# Nanobody design against an ACB domain-containing protein

Target, an ACB domain-containing protein from Protostomia: MTEVQTFDEAVSRVRDLTQKPSDDELLELYGLFKQATEGDNTADRPGITNLKGRYKWDSWTAKKGLSKEDAQNEYVAKVKQLMTKYEHS

Starting nanobody (both chains numbered sequentially): QVQLQESGGGLVQPGGSLRLSCIASGRTSRIFAMGWFRQVPGKERTFVSGIVWDDGDTYYVNSVKGRFTISRDRAKNTVYLQMNSLKPEDTAVYYCAASDLQDDYSYWGQGTQVTVSS

Predicted structure:
Amino acid sequence: MTEVQTFDEAVSRVRDLTQKPSDDELLELYGLFKQATEGDNTADRPGITNLKGRYKWDSWTAKKGLSKEDAQNEYVAKVKQLMTKYEHS
Amino acid sequence: QVQLQESGGGLVQPGGSLRLSCIASGRTSRIFAMGWFRQVPGKERTFVSGIVWDDGDTYYVNSVKGRFTISRDRAKNTVYLQMNSLKPEDTAVYYCAASDLQDDYSYWGQGTQVTVSS
């Protein structure tokens, strides 16, 4: 079953991927998830001591201006794309 | 899931050079970034340098810019730190670190001692 229609389904189903998406794909999902659940990023950018956090912060900030609903729809679309590209349970 | 092993530390005179190596093993496909931290006894570990694994972007704390160079060999799952123009204040235990985008924590090596003394 690869059908994903709602945001809650997409959040659940992304864990079913058995192949690791690229770092760019993971960062895209993170940015959309944060935009979808919290809206525009207003936090300070992490310093260079936290490169993981900086890249995550940048990915969320890149979604600035998307409504929560639009970010949810884009997240669903991205998970559907990944599930057609990668093996999943 | 990722094991890190440092090597290349030692005793060196001020102005000298050392090259540190760190080999990653285990689930290395999960590595997003690797880097080096250092710790002086009684103080917290501090960032020295990092490299993002896929794009090769490098980062340095100001006190080592122009003296230290981080690089990686993706085929060998190895990160290097070339340390030139070493100063006594560079004396520390150097730890290799790796991070994964999916897990909440970083992976650490056991450390290698660098001592800069006349």
């Amino acid at each position: 079953m690869t059908e994903v229609q709602t945001f809650d389904e997409a959040v659940s189903r992304v864990r079913d991927l058995t192949q690791k998406p690229s770092d760019d794909e993971l960062l895209e999902l993170y940015g959309l998830f944060k935009q979808a659940t919290e809206g525009d990023n207003t936090a300070d950018r992490p310093g260079i001591t936290n490169l993981k956090g900086r890249y995550k912060w940048d990915s969320w900030t890149a979604k600035k201006g998307l409504s929560k609903e639009d970010a949810q729809n884009e997240y669903v679309a991205k998970v559907k794309q990944l599930m057609t590209k990668y093996e999943h349970s | 899931q990722v094991q890190l092993q440092e090597s290349g530390g030692g005793l060196v005179q001020p102005g000298g050079s050392l090259r540190l190596s760190c080999i990653a093993s285990g689930r290395t496909s999960r590595i997003f970034a690797m880097g080096w931290f250092r710790q002086v006894p009684g103080k917290e570990r501090t960032f020295v340098s990092g490299i993002v694994w896929d794009d090769g972007d490098t980062y340095y704390v100001n006190s080592v810019k122009g003296r230290f160079t981080i690089s990686r060999d993706r085929a060998k799952n190895t990160v290097y730190l070339q340390m030139n123009s070493l100063k006594p204040e560079d004396t520390a235990v150097y730890y290799c670190a790796a991070s994964d985008l999916q897990d909440d924590y970083s992976y650490w090596g056991q450390g290698t001692q660098v001592t800069v003394s006349s």

Every structure and binding outcome here comes from computation, not measurement.

## CDR2 and CDR3 around target Lys52 and Tyr55

Round 1. Introducing G50R/D100E/D103S is predicted to lower binding sharply. In the starting binder, Gly50 grazes target Leu51, while Asp100 and Asp103 form backbone hydrogen bonds with target Lys52. The variant cannot be placed reliably on the target, and no single substitution can be blamed.

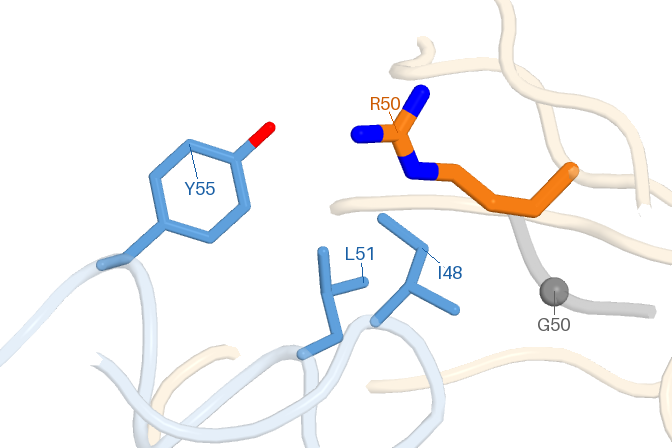
G50R near target Ile48, Leu51 and Tyr55, with the old side chain gray, the new one orange and target residues blue. Each close-up shows one of several predicted models, with close polar atoms joined by dashes; only those that persist from model to model count as bonds in the text.

Round 2. For D104W, the computed verdict is a large loss. Binder Asp104 lightly touches target Lys52, and with tryptophan there is no dependable model of the complex. The bulky ring may not fit this part of CDR3.

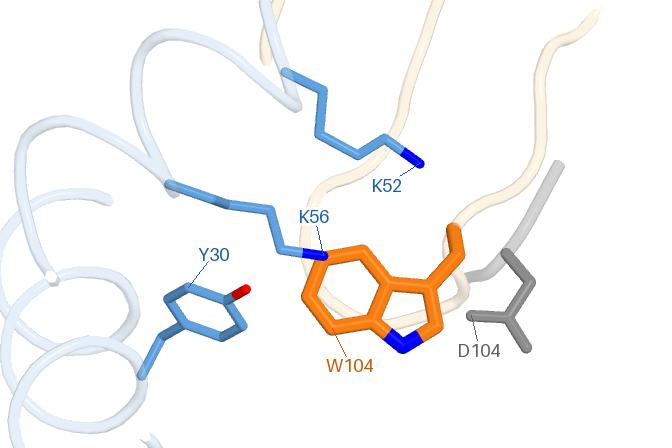
D104W with target Tyr30, Lys52 and Lys56.

Round 3. The D104G variant loses predicted affinity. Glycine keeps the faint contact with target Lys52, but binder Gln102 stops resting against target Leu26, possibly because the loop shifts. The starting design remains the current lead.

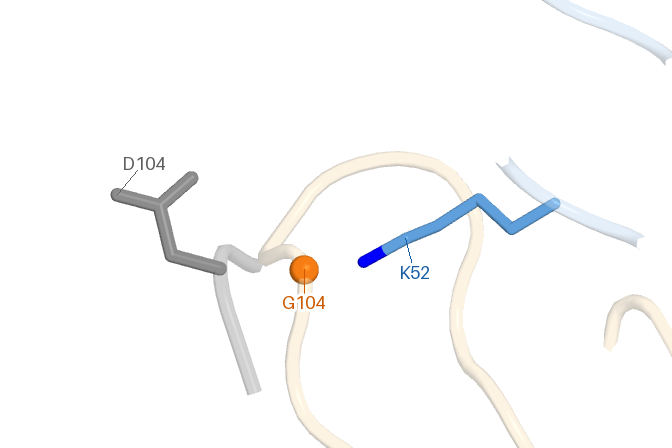
D104G beside target Lys52.

Round 4. D55R is expected to improve binding. Binder Asp55 hydrogen-bonds to target Tyr55, whereas arginine lies against that tyrosine and forms a salt bridge with target Asp24. Binder Ala33 also gains contact with target Leu51. A long, positive side chain seems well suited to an aromatic ring with an acid nearby. This variant becomes the current lead.

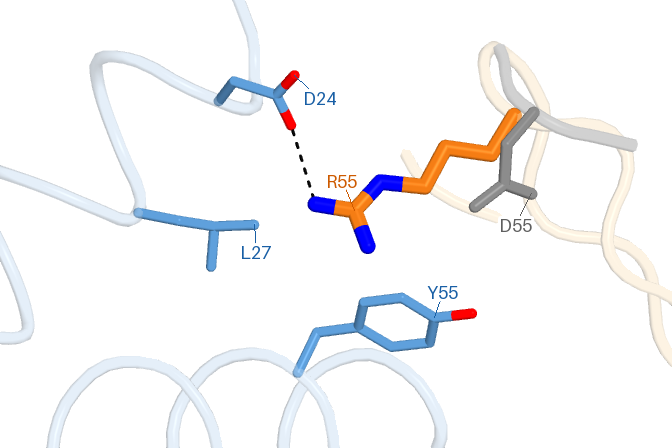
D55R with target Asp24, Leu27 and Tyr55.

Round 5. Predicted affinity for D54N/D57Q/Y59S is compromised. Asn54 replaces a like-charge approach to target Asp23 with a hydrogen bond, and Gln57 keeps a bond to target Tyr55. Ser59 bonds to the backbone of target Ile48, but gives up the tyrosine's packing on that residue and its bond to target Tyr55. Losing the ring may outweigh the new bonds, though that change is not tested alone.

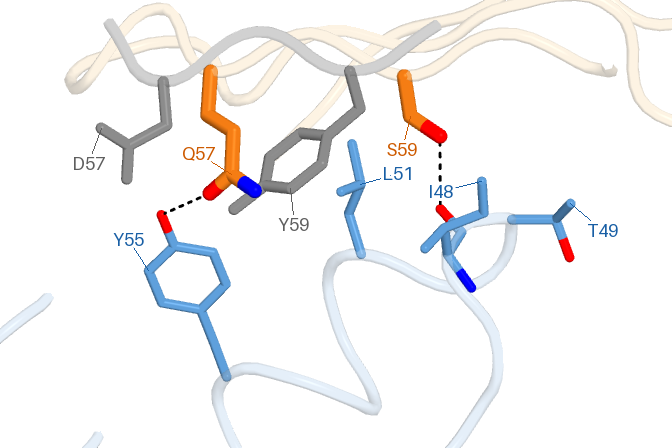
Y59S and D57Q with target Ile48, Thr49, Leu51 and Tyr55.

Round 6. Introducing D57Q alone lowers modelled binding. Binder Asp57 hydrogen-bonds to target Tyr55 in the current lead, while glutamine here only brushes it. The shorter, charged carboxylate is probably the better partner for the tyrosine hydroxyl.

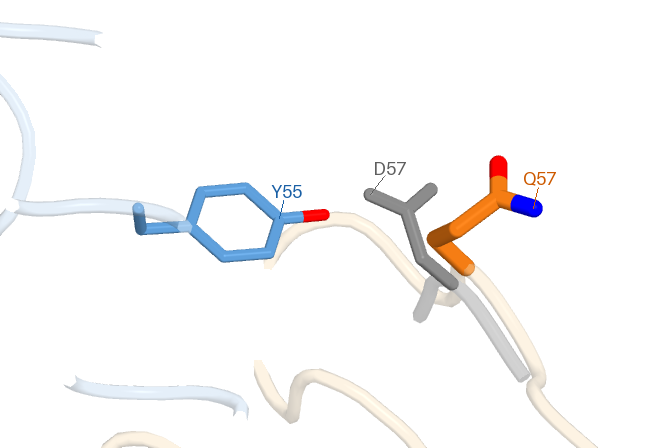
D57Q beside target Tyr55.

Round 7. R30N/D57L/L101N comes out as a large predicted loss, with no reliable bound structure. Binder Arg30 scarcely meets target Lys20, but Asp57 bonds to target Tyr55, and Leu101 nestles against target Asp23, Leu26, Leu27 and Lys56. The likely costs are removing a hydrogen-bond acceptor and putting a polar amide against two leucines.

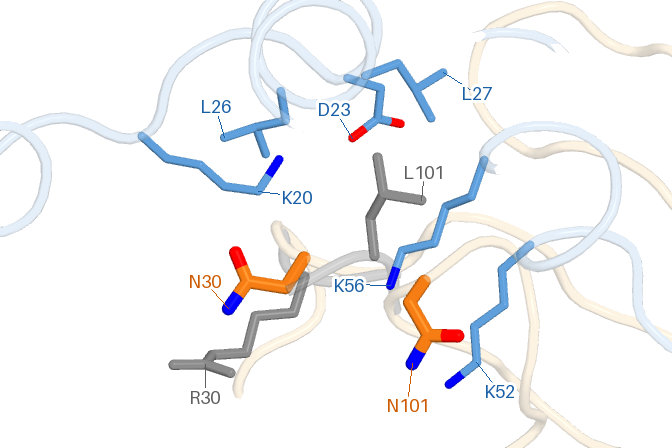
L101N and R30N laid onto the earlier design's pose, with target Lys20, Asp23, Leu26, Leu27, Lys52 and Lys56.

Round 8. The G50K/R55K/Y105S variant loses computed affinity. Lys50 packs against target Leu51, and Lys55 keeps the salt bridge to target Asp24 but lacks arginine's packing on target Tyr55. Target Lys52 loses both a light contact with binder residue 105 and a salt bridge with binder Asp104. Charge may be only part of what Arg55 offers, although the other substitutions cloud the comparison.

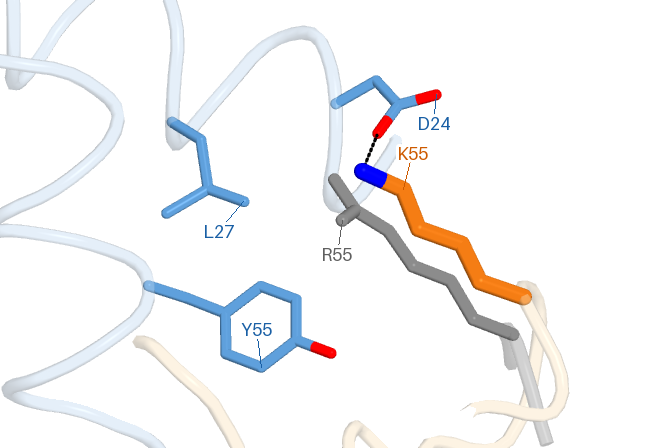
R55K with target Asp24, Leu27 and Tyr55.

## CDR1 and CDR3 beside target Lys20 and Lys52

Round 9. S29D is expected to leave binding about as it is. Serine and aspartate both merely skim target Lys20, so the added charge finds no firm partner. The current lead stays.

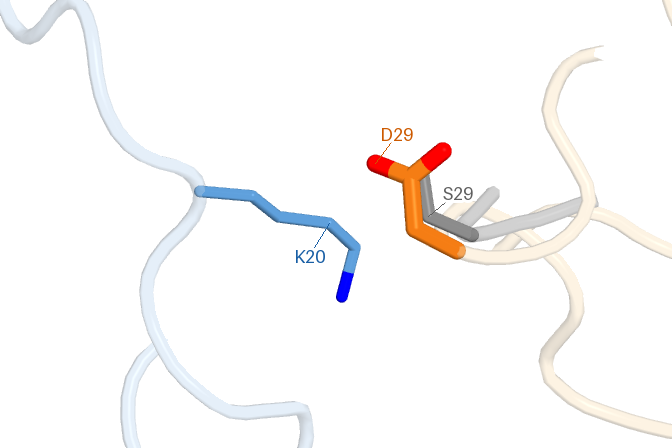
S29D beside target Lys20.

Round 10. Predicted affinity for S29D/D100T/D103E is improved. Asp29 stays marginal at target Lys20, as does Thr100 at target Lys52, which Glu103 now just reaches. Binder Phe32 gains packing on target Leu51, while Leu101 loses its packing on target Lys56. Since S29D alone is neutral, the CDR3 pair probably matters, but the contacts do not show how. All three substitutions enter the current lead.

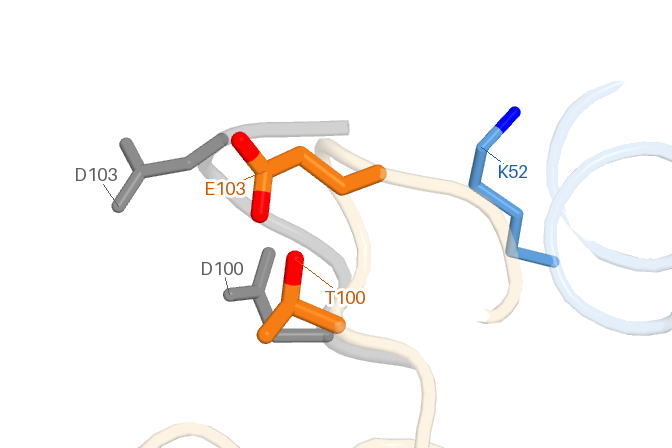
D100T and D103E beside target Lys52.

Round 11. Introducing R30E leaves predicted binding essentially intact. Neither side chain holds a steady contact with the target, which may explain why even a charge reversal is tolerated. The current lead keeps Arg30.

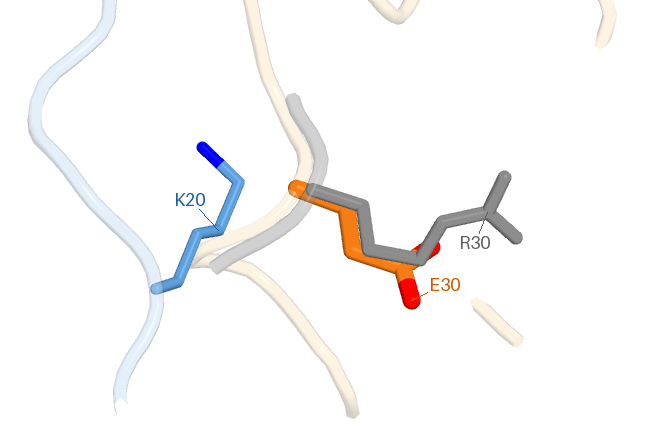
R30E with target Lys20.

## The surface spanning target Asp23, Leu51 and Tyr55

Round 12. For V52L/T100D/E103D, the computed verdict is a large loss. Binder Val52 sits against target Tyr55, Thr100 and Glu103 graze target Lys52, and the variant yields no trustworthy complex. Undoing the CDR3 pair may combine badly with a larger residue at binder position 52, but the effects cannot be separated.

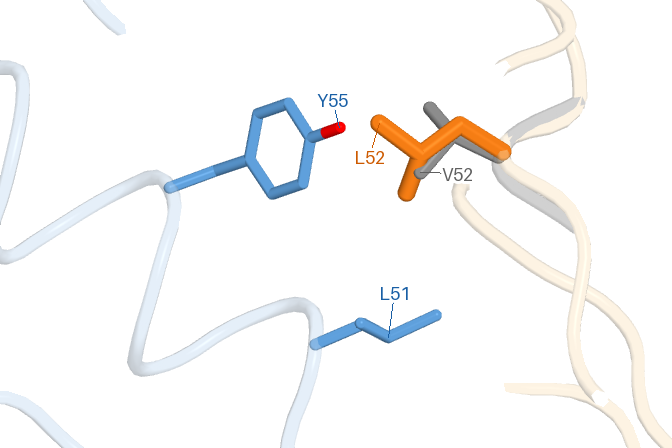
V52L laid onto the earlier design's pose, with target Leu51 and Tyr55.

Round 13. The D54E/Q102E/D104G variant gains predicted affinity and becomes the current lead. Glu54 is still close to the like charge of target Asp23, but now packs against that residue and hydrogen-bonds to its backbone, plausibly thanks to the extra methylene. Glu102 only skirts target Lys52 and Lys56, and Gly104 only target Lys52. D104G was unfavorable alone in round 3, so its cost is either outweighed or absent in this setting.

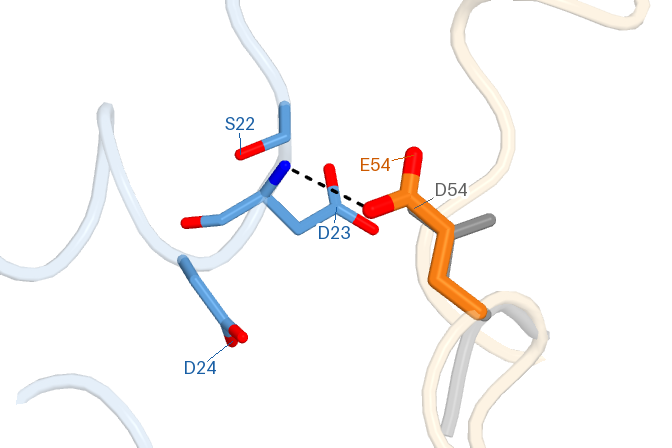
D54E with target Ser22, Asp23 and Asp24.

Round 14. D29T/E54D/Y105F is expected to weaken binding. Asp54 loses the packing and backbone bond to target Asp23 while keeping the unfavorable charge pairing. Phe105 gains contact with target Leu51 as binder Ala33 loses it, and Thr29 stays peripheral. This supports a role for the reach of Glu54, without isolating it.

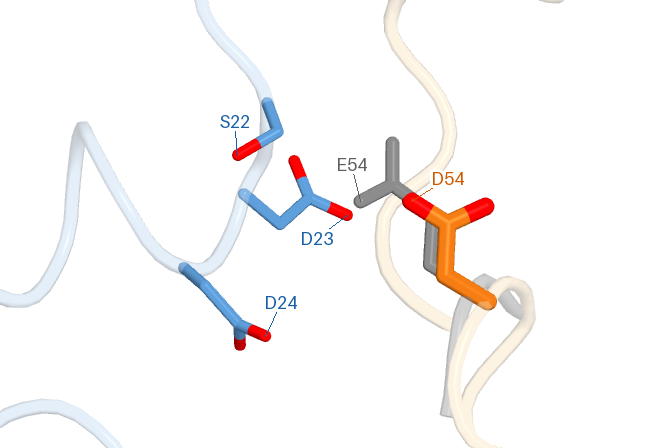
E54D with target Ser22, Asp23 and Asp24.

Round 15. Predicted affinity for F32I/R55Y/L101R is severely compromised, and no reliable binding mode emerges. In the current lead, Phe32 contacts target Asp23, Leu51, Lys52 and Tyr55, Arg55 pairs with target Asp24, and Leu101 covers target Leu26 and Leu27. The variant removes a central ring, forfeits a salt bridge and brings charge to a hydrophobic patch, any of which could be costly.

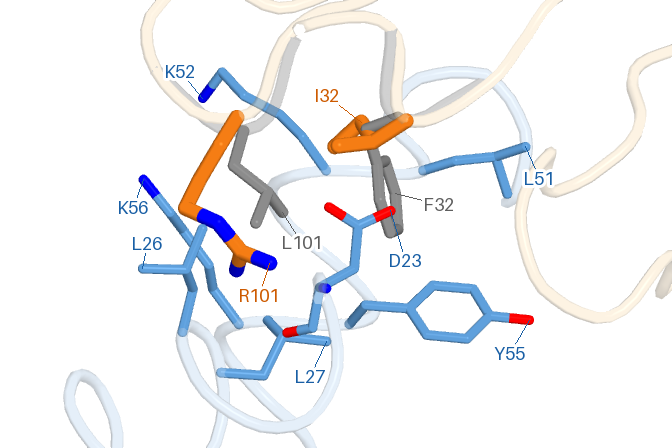
L101R and F32I laid onto the earlier design's pose, with target Asp23, Leu26, Leu27, Leu51, Lys52, Tyr55 and Lys56.

Round 16. Introducing G50W/V52L/E54N lowers modelled binding. Trp50 bonds to the backbone of target Ile48 and Thr49, and both it and Leu52 pack against target Leu51. Asn54 bonds to target Asp23 without glutamate's packing. Meanwhile, binder Phe32 and Ala33 lose their packing on target Leu51, and Arg55 its packing on target Tyr55. The added bulk may displace contacts worth more than those it creates.

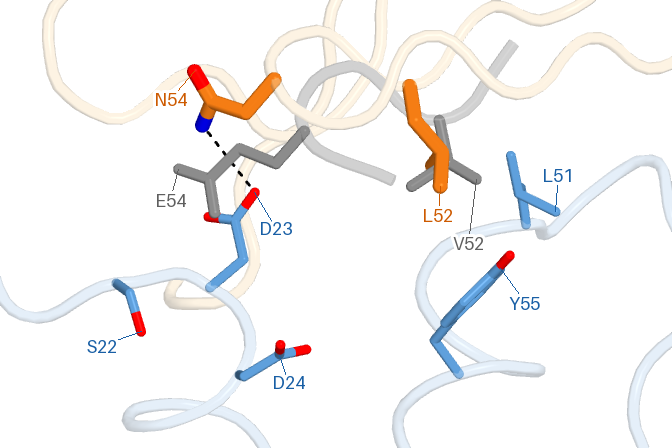
E54N and V52L with target Ser22, Asp23, Asp24, Leu51 and Tyr55.

## CDR1 and its CDR2 neighbors

Round 17. R30I comes out neutral in the prediction. Isoleucine, like arginine, makes only glancing contact with target Lys20, so it apparently has little surface to bury. The current lead is unchanged.

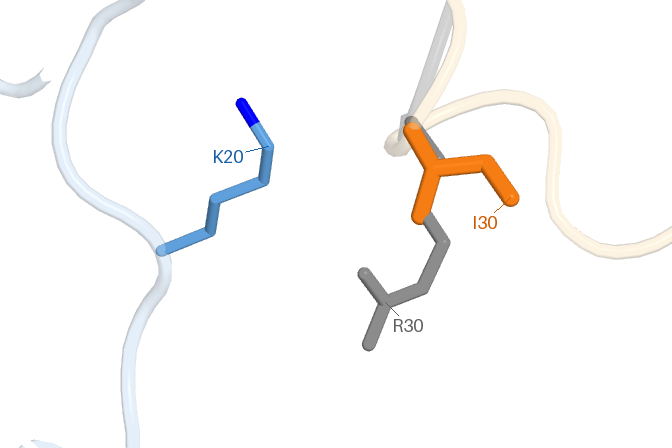
R30I beside target Lys20.

Round 18. The F32L/R55F/Y59W variant loses much of its predicted affinity and cannot be positioned with confidence. All three original residues pack against target Tyr55. Binder Tyr59 also hydrogen-bonds to it, and Arg55 bridges to target Asp24. Hydrophobic replacements seem unable to stand in for these shapes and polar groups, though each one's share is unknown.

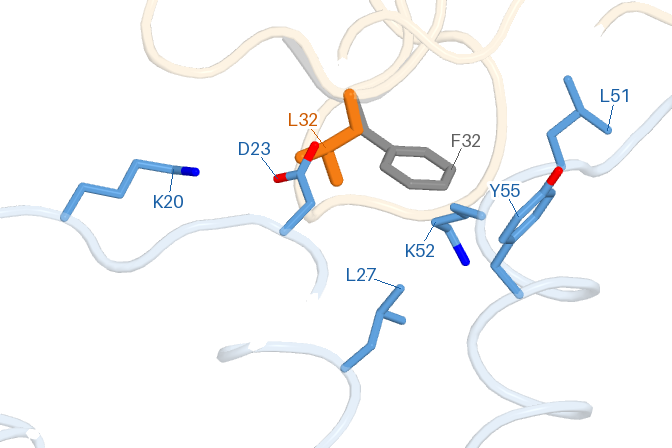
F32L laid onto the earlier design's pose, with target Lys20, Asp23, Leu27, Leu51, Lys52 and Tyr55.

Round 19. R30S is expected to leave binding much the same. Serine brushes target Lys20 as arginine does, again suggesting that this position contributes little. The substitution is not carried forward.

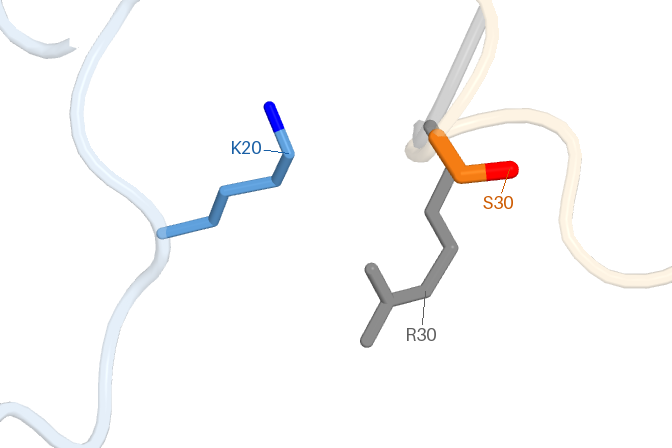
R30S beside target Lys20.

## The whole interface

The best design is the lead from round 13. It carries S29D/D54E/D55R/D100T/Q102E/D103E/D104G, has a confidently modelled interface and is predicted to bind far better than the start.

Its sequence: QVQLQESGGGLVQPGGSLRLSCIASGRTDRIFAMGWFRQVPGKERTFVSGIVWERGDTYYVNSVKGRFTISRDRAKNTVYLQMNSLKPEDTAVYYCAASTLEEGYSYWGQGTQVTVSS

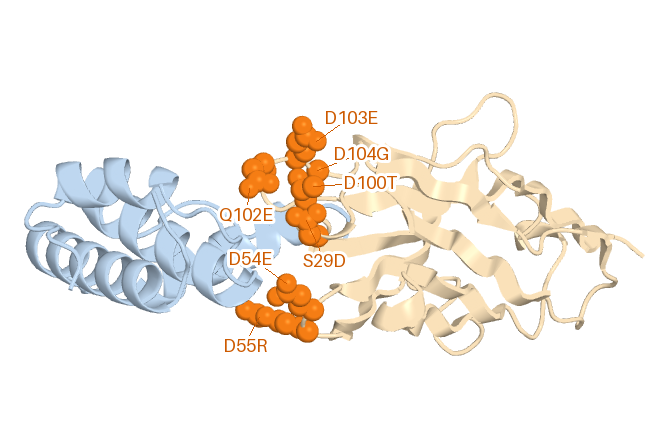
The final complex, with the target pale blue, the binder pale orange and side chains that differ from the start as orange spheres.

The predictions favor a binder that surrounds target Tyr55, with aromatic Phe32 and compact Val52 packing against it and Asp57 and Tyr59 supplying hydrogen bonds. Nonpolar surface covers the nearby patches: binder Phe32, Ala33 and Tyr59 meet target Leu51, framework Phe47 meets target Ile48 and Thr49, and binder Leu101 meets target Leu26 and Leu27.

At target Asp23 and Asp24, reach appears to matter alongside charge. The favored binder residues are arginine at 55, which combines a salt bridge with packing, and glutamate at 54, which reaches the target backbone. Binder Thr100 and Glu103 are favored together for unclear reasons, while positions 29 and 30 tolerate the single substitutions tried.

The predictions argue against glutamine at binder position 57 and tryptophan at 104, and glycine at 104 is unfavorable on its own. On the evidence of combined substitutions only, they also discourage large residues at 50 and replacing Phe32, Val52, Arg55, Tyr59 or Leu101.